# Design review: a nanobody against a Rhodococcus zopfii SRPBCC protein

The starting design is a nanobody that sits across two loops and a helix of an SRPBCC family protein from Rhodococcus zopfii. All structures and binding effects here come from computation, not experiment.

Target sequence: MASVTREITIAADADRAWQVLGDFTDGPVRMAPGFVLDSVLSEPGVRTVTFADGTVLREREITVDGRGRRLVYAIVGGTAPPEHDNASIQVSPLTDGRCTVTWTHDVLPAEFAPAWGRNMELVLDLFQKTLEGAQGIST

Starting nanobody: QVQLQESGGGLVQAGGSLRLSCAVSGITISNSILYWYRQAPGKQRELVAIILSEDVKLYADSAKGRFTISRDNTKNTVYLQMDNLKPEDTAVYYCNAESRGKDYWGQGTQVTVSS

Predicted structure:
């Protein structure tokens, strides 16, 4: 299967999650501290993201929709990049003040999907811990 | 050639401690993501701990407060300190490294905790 989706519920409101994700330049480090080591705009509309395992990916901004709280980007280069990779992250508010974060990669060749899934789970766990730590009783 | 070699497993009484080591060659662990997994008989392999940096470590719920992942970059070695061991911790423990998008596994070391 060439698509992989991961979703998490975070005990934080959607605007708090979006403040991180909607920052195209610094969002990756803020979302996944320690997993992402660095993120910089290397060209207009393209961020270069460096990961803890030494992987580097070049990611082109497609959409940063603040009203819809939706980010779309594509992997366009880096360390052994996929042939095709389009990703979307959707933040959706829940009625109880929490939010969901739904992340999908459409990737070719399909062999990338299992590794992407493991990494997406790790990143979403780090994001949840970051947001819930910043909101809760931080001591 | 990349090699991961675990050691330090063995038989221990419940409540005891063990320190596992994973000696790594062929890649530099300071530029890698390091994991410990375990697999008990008849069960699926499960994550125990991750070290992303000295400041960022993650643990499975079953390991929190009892196990500590660490590394020594000068020895290119990853450790799992296991304290207050329980019979349910009995498993083969595996070291796993991710480096530059590639995945490397050790052969495993047996840990047996007797009551």
């Amino acid at each position: 299967m060439a698509s992989v989706t991961r979703e998490i519920t975070i005990a934080a409101d959607a605007d708090r999650a979006w403040q991180v994700l909607g920052d195209f330049t610094d969002g990756p480090v803020r979302m996944a501290p320690g997993f992402v080591l660095d993120s910089v705009l290397s060209e207009p509309g393209v961020r270069t993201v460096t990961f803890a395992d030494g992987t580097v990916l070049r990611e082109r901004e497609i959409t940063v929709d603040g009203r819809g709280r939706r980010l779309v980007y594509a992997i366009v280069g880096g360390t052994a990049p996929p042939e095709h990779d389009n990703a979307s992250i959707q933040v959706s508010p829940l009625t109880d003040g929490r939010c969901t974060v739904t992340w999908t990669h459409d990737v070719l060749p399909a062999e990338f999907a299992p590794a992407w899934g493991r990494n997406m789970e790790l990143v979403l766990d780090l994001f949840q811990k970051t947001l819930e730590g910043a909101q809760g009783i931080s001591t | 050639q990349v090699q991961l070699q675990e050691s330090g497993g063995g038989l221990v009484q419940a409540g005891g401690s063990l320190r596992l080591s994973c000696a790594v060659s062929g890649i530099t662990i300071s530029n890698s993501i390091l994991y410990w997994y375990r697999q008990a008989p008849g069960k699926q392999r499960e994550l125990v701990a991750i070290i992303l940096s000295e400041d960022v470590k993650l643990y499975a719920d079953s390991a929190k407060g009892r196990f500590t992942i660490s590394r020594d970059n000068t020895k290119n070695t990853v450790y799992l300190q296991m304290d207050n061991l329980k019979p349910e911790d009995t498993a083969v423990y595996y070291c796993n490294a991710e480096s530059r998008g590639k995945d490397y596994w050790g052969q495993g070391t047996q840990v047996t905790v007797s009551s």

Numbering is sequential, not by an antibody scheme, and residues are the binder's unless marked as the target's.

In CDR1, Ile33 rests against target loop residues Phe35, Ala52 and Asp53. In CDR2, Leu52 and Val56 cover target Gly34, while Ile50 and Leu58 lie along the target helix at Leu122, Leu126 and Lys129. In CDR3, Arg100 and Gly101 form backbone hydrogen bonds with target Asp53, and Gly101 also with target Thr55. Tyr35, Tyr37, Asn96, Glu98 and Asp103 surround target Arg118.

## CDR1, CDR3 and the surface around target Asp53 and Arg118

Ser32His/Ile33Leu/Tyr35Gln/Ser99Ile ranks about level with the starting design, which remains the current lead. Leu33 keeps target Phe35 but lets go of target Ala52 and Asp53, while Gln35 still lies against target Arg118. The pose shifts, costing the Asn96 hydrogen bond and redistributing CDR2 contacts, so gains and losses may cancel.

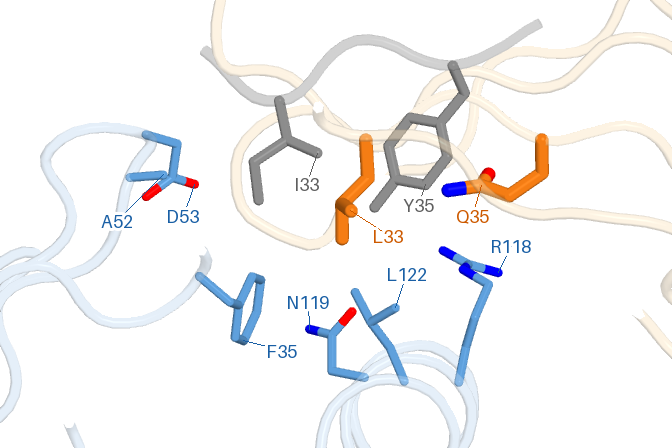
Ile33Leu/Tyr35Gln near target Phe35, Asp53 and Arg118, with old side chains gray, new ones orange and target residues blue. Throughout, dashed lines are the polar contacts of just the one model drawn; some don't hold up in repeat predictions, and the text doesn't count them.

Asn31Ile/Glu98Trp comes out behind in the prediction. Position 31 stays peripheral. Trp98 gives up the salt bridge to target Arg118 for contact with target Ala115 and Asn119, and Tyr35 loses its packing against that arginine. The bulky ring may fit poorly, though its effect is not isolated.

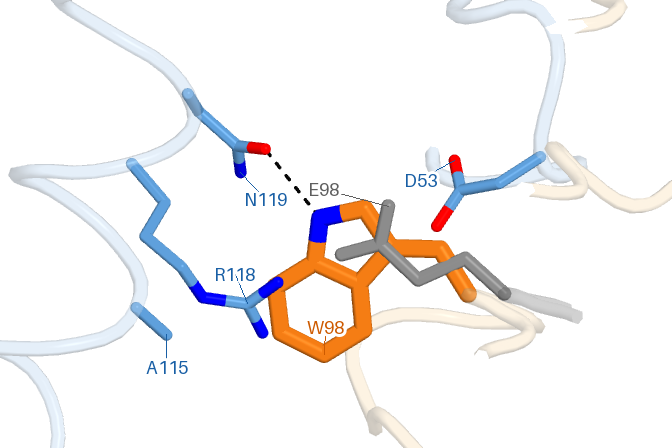
Glu98Trp with target Asp53, Ala115, Arg118 and Asn119.

With Ile33Leu/Glu98Asp/Ser99Gly/Gly101Leu, predicted affinity falls sharply. The binder cannot be placed reliably, so only the old contacts offer clues. Leucine may disfavor the backbone shape that lets Gly101 bond to target Asp53 and Thr55, and the shorter Asp98 may reach target Arg118 less easily.

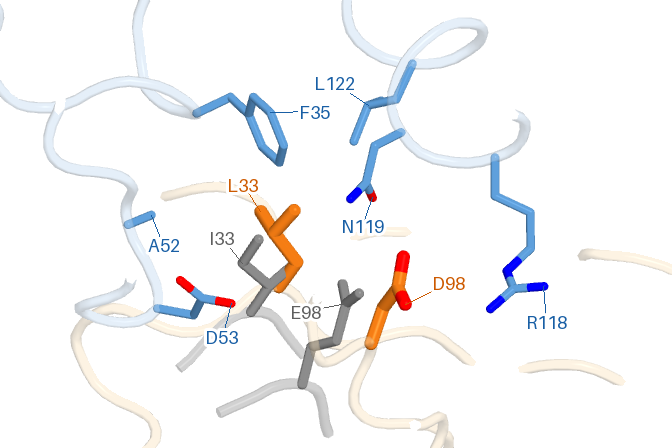
Ile33Leu/Glu98Asp with target Phe35, Ala52, Asp53 and Arg118.

Glu54Phe/Val56Arg/Glu98Leu/Ser99Arg ranks far lower, again without a dependable binding mode. In the current lead, Glu54 and Ser99 contribute little contact, whereas Val56 meets target Gly34 and Glu98 pairs with target Arg118. A long, charged arginine may not fit the valine's site, but no single substitution can be blamed.

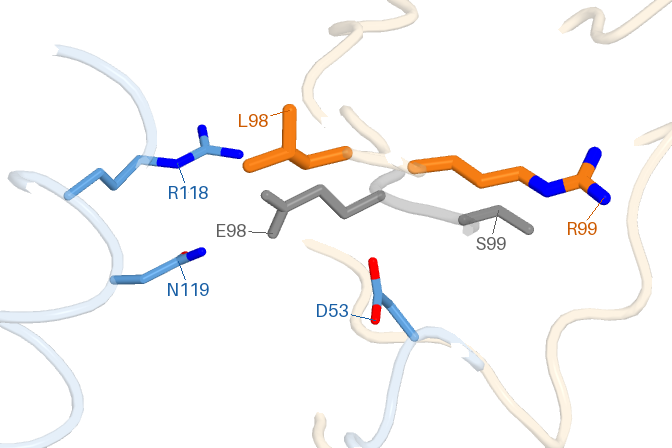
Glu98Leu/Ser99Arg laid onto the earlier pose, near target Asp53, Arg118 and Asn119.

For Ser32Tyr/Leu52Thr/Glu98Ala/Ser99Leu, the modelled interaction gets weaker. The nanobody adopts a different pose, in which Tyr32, Thr52 and Leu99 have no stable partner and Ala98 only grazes target Asp125 and Lys129. Removing both Leu52's hydrophobic cover of target Gly34 and Phe35 and most of side chain 98 may loosen the original arrangement.

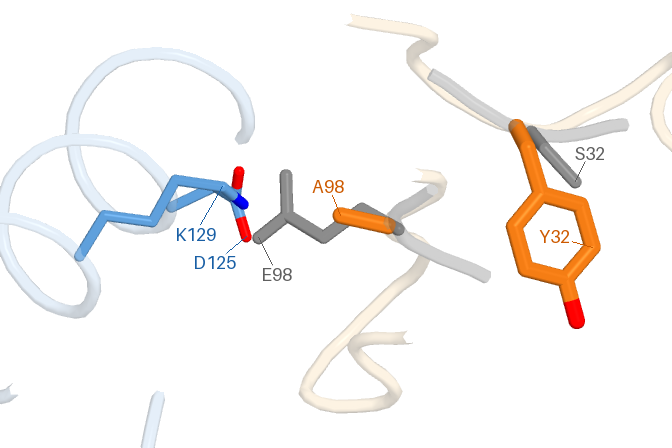
Ser32Tyr/Glu98Ala with target Asp125 and Lys129, the old binder laid onto the new pose.

Asn31Lys leaves predicted affinity about unchanged and is not kept. Like asparagine, lysine only brushes target Ala52, Asp53 and Gly54, forming no salt bridge. Arg100 loses a hydrogen bond to target Asp53 at no evident cost.

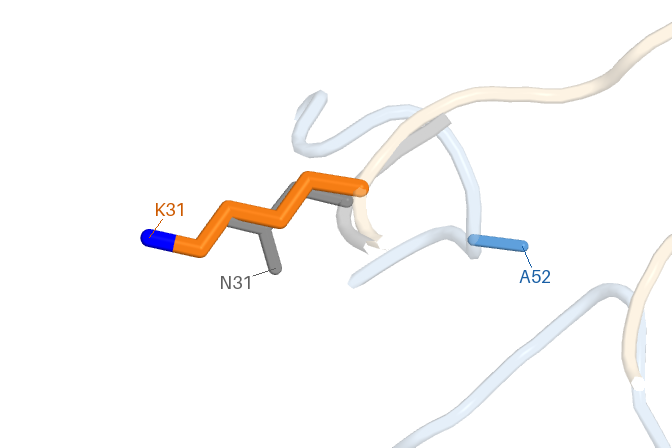
Asn31Lys beside target Ala52.

Asn96Val/Asp103Tyr is far inferior by the score, and no trustworthy placement emerges. Asn96 hydrogen bonds to target Arg118 and Asp103 forms a salt bridge with it. Valine's side chain cannot hydrogen bond and tyrosine has no charge, so the pair probably leaves the arginine short of polar partners.

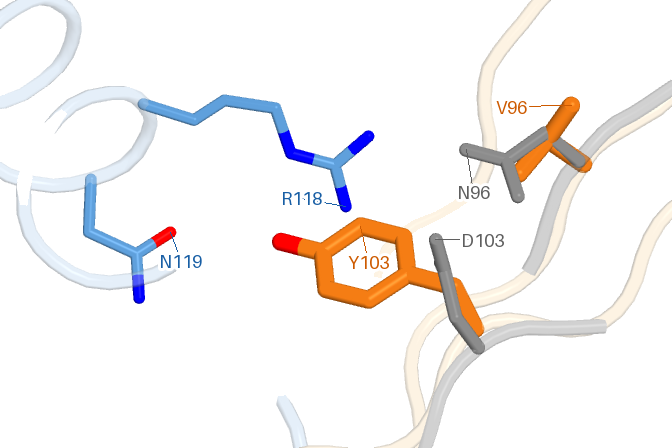
Asn96Val/Asp103Tyr laid onto the earlier pose, beside target Arg118 and Asn119.

Asn31Lys/Glu98Leu/Arg100Leu/Asp103Glu comes out roughly even, so the starting design stays the current lead. Glu103 preserves a salt bridge to target Arg118. Leu98 gives one up but now rests against target Asp53, where glutamate faced a like charge. Leu100 retains the main-chain bond to that aspartate and touches target Gly54. Any benefit may be offset as Tyr35 leaves target Arg118 and Lys64 nears the similarly charged target Lys129.

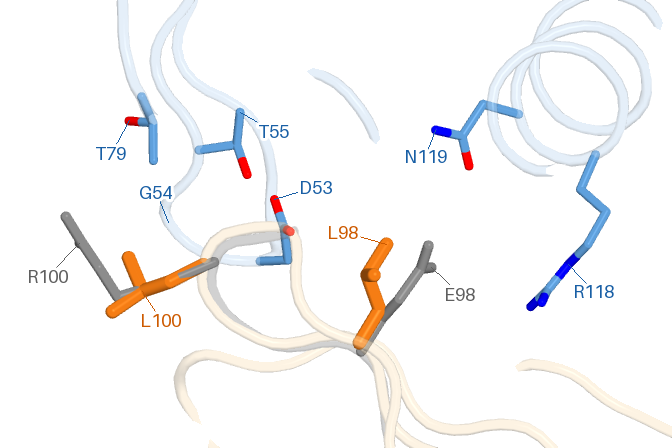
Glu98Leu/Arg100Leu with target Asp53, Gly54, Thr55 and Arg118.

## CDR2, the target Gly34 loop and the helix

Val56Leu drops far behind in the prediction, with no convincing binding geometry. Valine sits directly against target Gly34, which offers only backbone. Since leucine is also hydrophobic, its greater length or different branching is the likely problem.

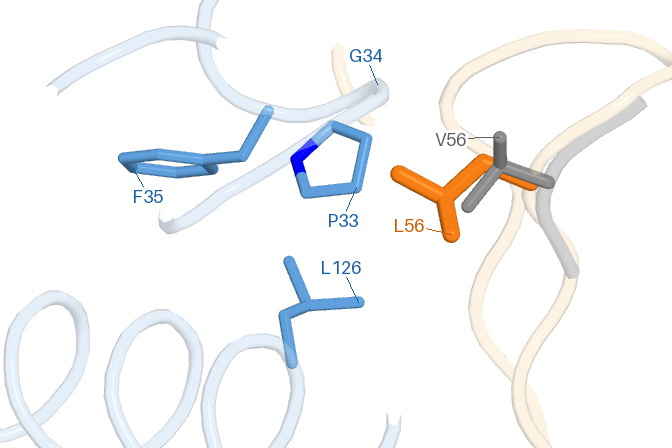
Val56Leu laid onto the earlier pose, near target Pro33, Gly34, Phe35 and Leu126.

Ser53Ala ranks higher and becomes the current lead. Serine has no lasting contact, whereas alanine nestles against target Gly34 and forms a main-chain hydrogen bond with it. Leu52 also gains target Leu122 and Leu126, although Arg100 loses a bond to target Asp53. Removing the hydroxyl appears to let CDR2 settle closer.

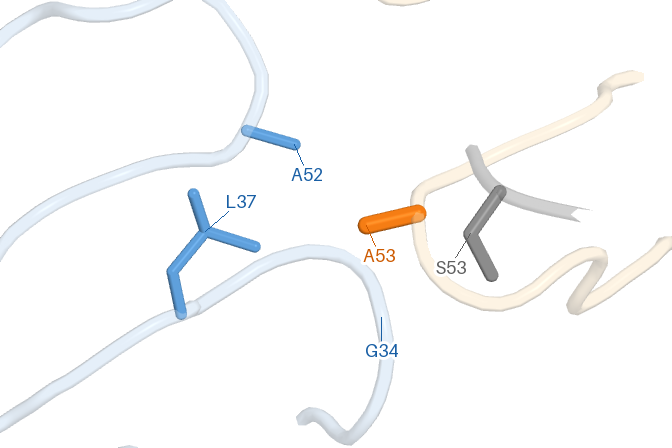
Ser53Ala with target Gly34, Leu37 and Ala52.

With Leu58Arg/Glu98Leu added, predicted affinity rises, and this mutant becomes the current lead. Leu58 offers only packing against target Leu122, Leu126 and Lys129. Arg58 keeps target Leu126 and adds a salt bridge to target Asp125, despite the nearby positive charge of target Lys129. Leu98 again trades its predecessor's salt bridge for contact with target Asp53. Either substitution, or both, could supply the gain.

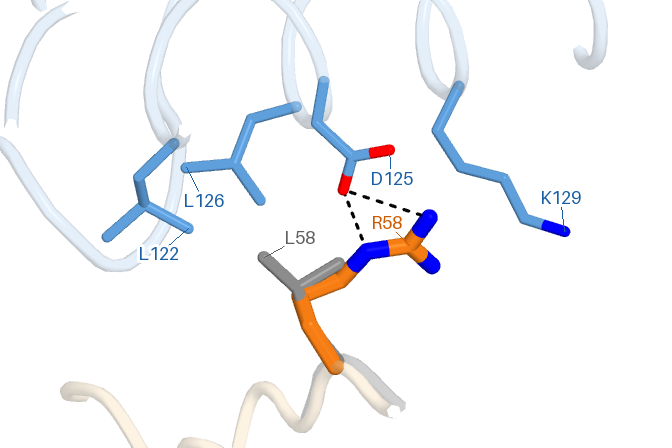
Leu58Arg with target Leu122, Asp125, Leu126 and Lys129.

## The target Asp53 loop and its surroundings

Arg100Pro makes the modelled interaction much weaker, leaving the binder's position uncertain. Arg100 pairs its backbone with that of target Asp53. Proline lacks an amide hydrogen and restricts the main chain, either of which could break that pairing.

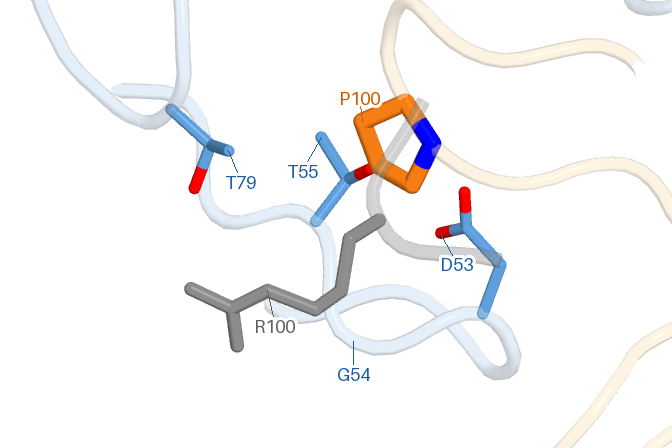
Arg100Pro laid onto the earlier pose, near target Asp53, Gly54 and Thr55.

Tyr35Gly/Asn96Asp/Ser99Arg/Arg100Glu ranks far below the current lead. New polar contacts do form: Asp96 makes a salt bridge with target Arg118, Arg99 bonds to the backbone of target Asp53, and Glu100 adds a bond there while keeping the main-chain pairing. However, Gly35 loses the tyrosine's contact with target Arg118. That gap, or placing Glu100's charge near target Asp53, may outweigh the additions.

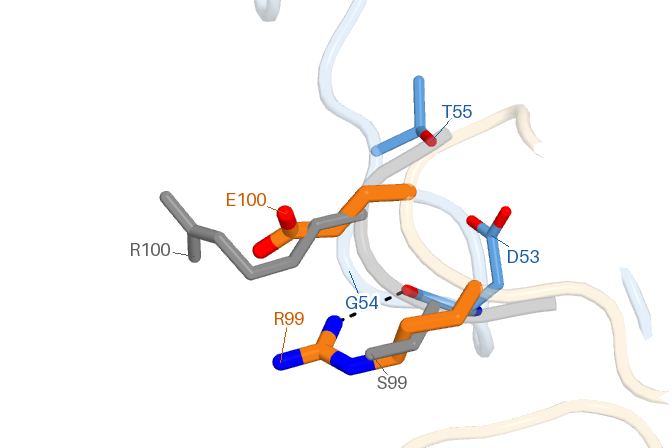
Ser99Arg/Arg100Glu with target Asp53, Gly54 and Thr55.

Asn31Lys, now made on the current lead, is about equal by the score and is not adopted. Both side chains merely skim target Ala52, Asp53 and Gly54, consistent with a position at the rim.

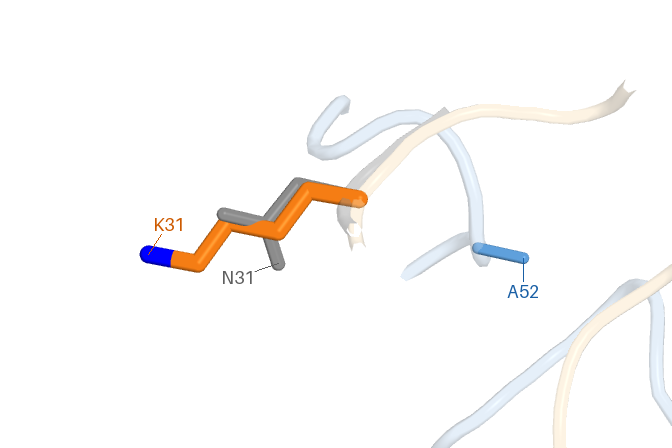
Asn31Lys next to target Ala52.

Asn31Lys/Ile50Val/Glu54Lys/Arg100Lys comes out ahead in the prediction and becomes the current lead. Lys100 keeps the main-chain pairing with target Asp53 and regains a further backbone hydrogen bond to it. Val50 still meets target Leu122, Lys31 stays peripheral, and position 54 still has no regular partner. The added positive charge might suit the acidic target, but the contacts change too little to explain the gain or assign credit.

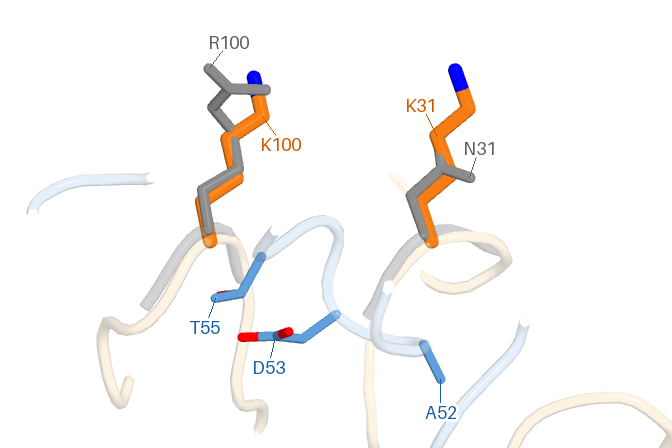
Asn31Lys/Arg100Lys with target Ala52, Asp53 and Thr55.

## The interface as a whole

The best design carries Asn31Lys/Ile50Val/Ser53Ala/Glu54Lys/Leu58Arg/Glu98Leu/Arg100Lys. It ranks far higher than the starting design, and its interface is predicted with confidence.

Final nanobody: QVQLQESGGGLVQAGGSLRLSCAVSGITISKSILYWYRQAPGKQRELVAVILAKDVKRYADSAKGRFTISRDNTKNTVYLQMDNLKPEDTAVYYCNALSKGKDYWGQGTQVTVSS

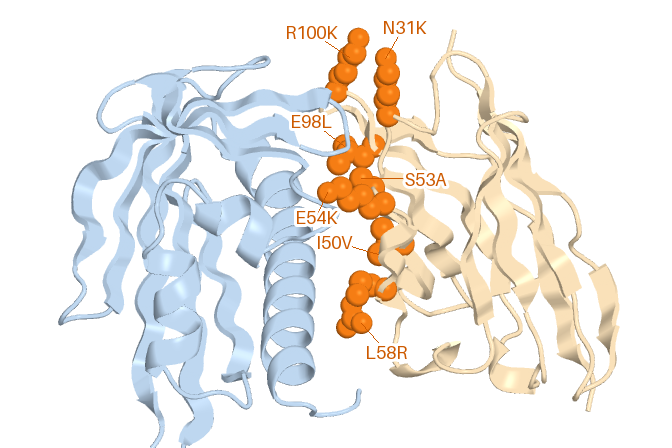
The final complex, with the target pale blue, the binder pale orange and side chains that differ from the start as orange spheres.

Around target Arg118, the predictions favor aromatic packing from Tyr35, a hydrogen bond from Asn96 and an acidic side chain at 103. At target Gly34, they favor compact nonpolar residues, Ala53 and Val56, each supported by a single substitution, with Leu52 alongside. Along the helix, the preferred design has an aliphatic residue at 50 against target Leu122 and an arginine at 58 reaching target Asp125. At the target Asp53 loop, it uses hydrophobic contact from Ile33 and Leu98 and backbone hydrogen bonds from Lys100 and Gly101.

The predictions argue most directly against leucine at 56 and proline at 100. Combined mutants also caution against glycine at 35, tryptophan at 98, leucine at 101, and replacing both Asn96 and Asp103 with hydrophobic residues, although those effects are not separated.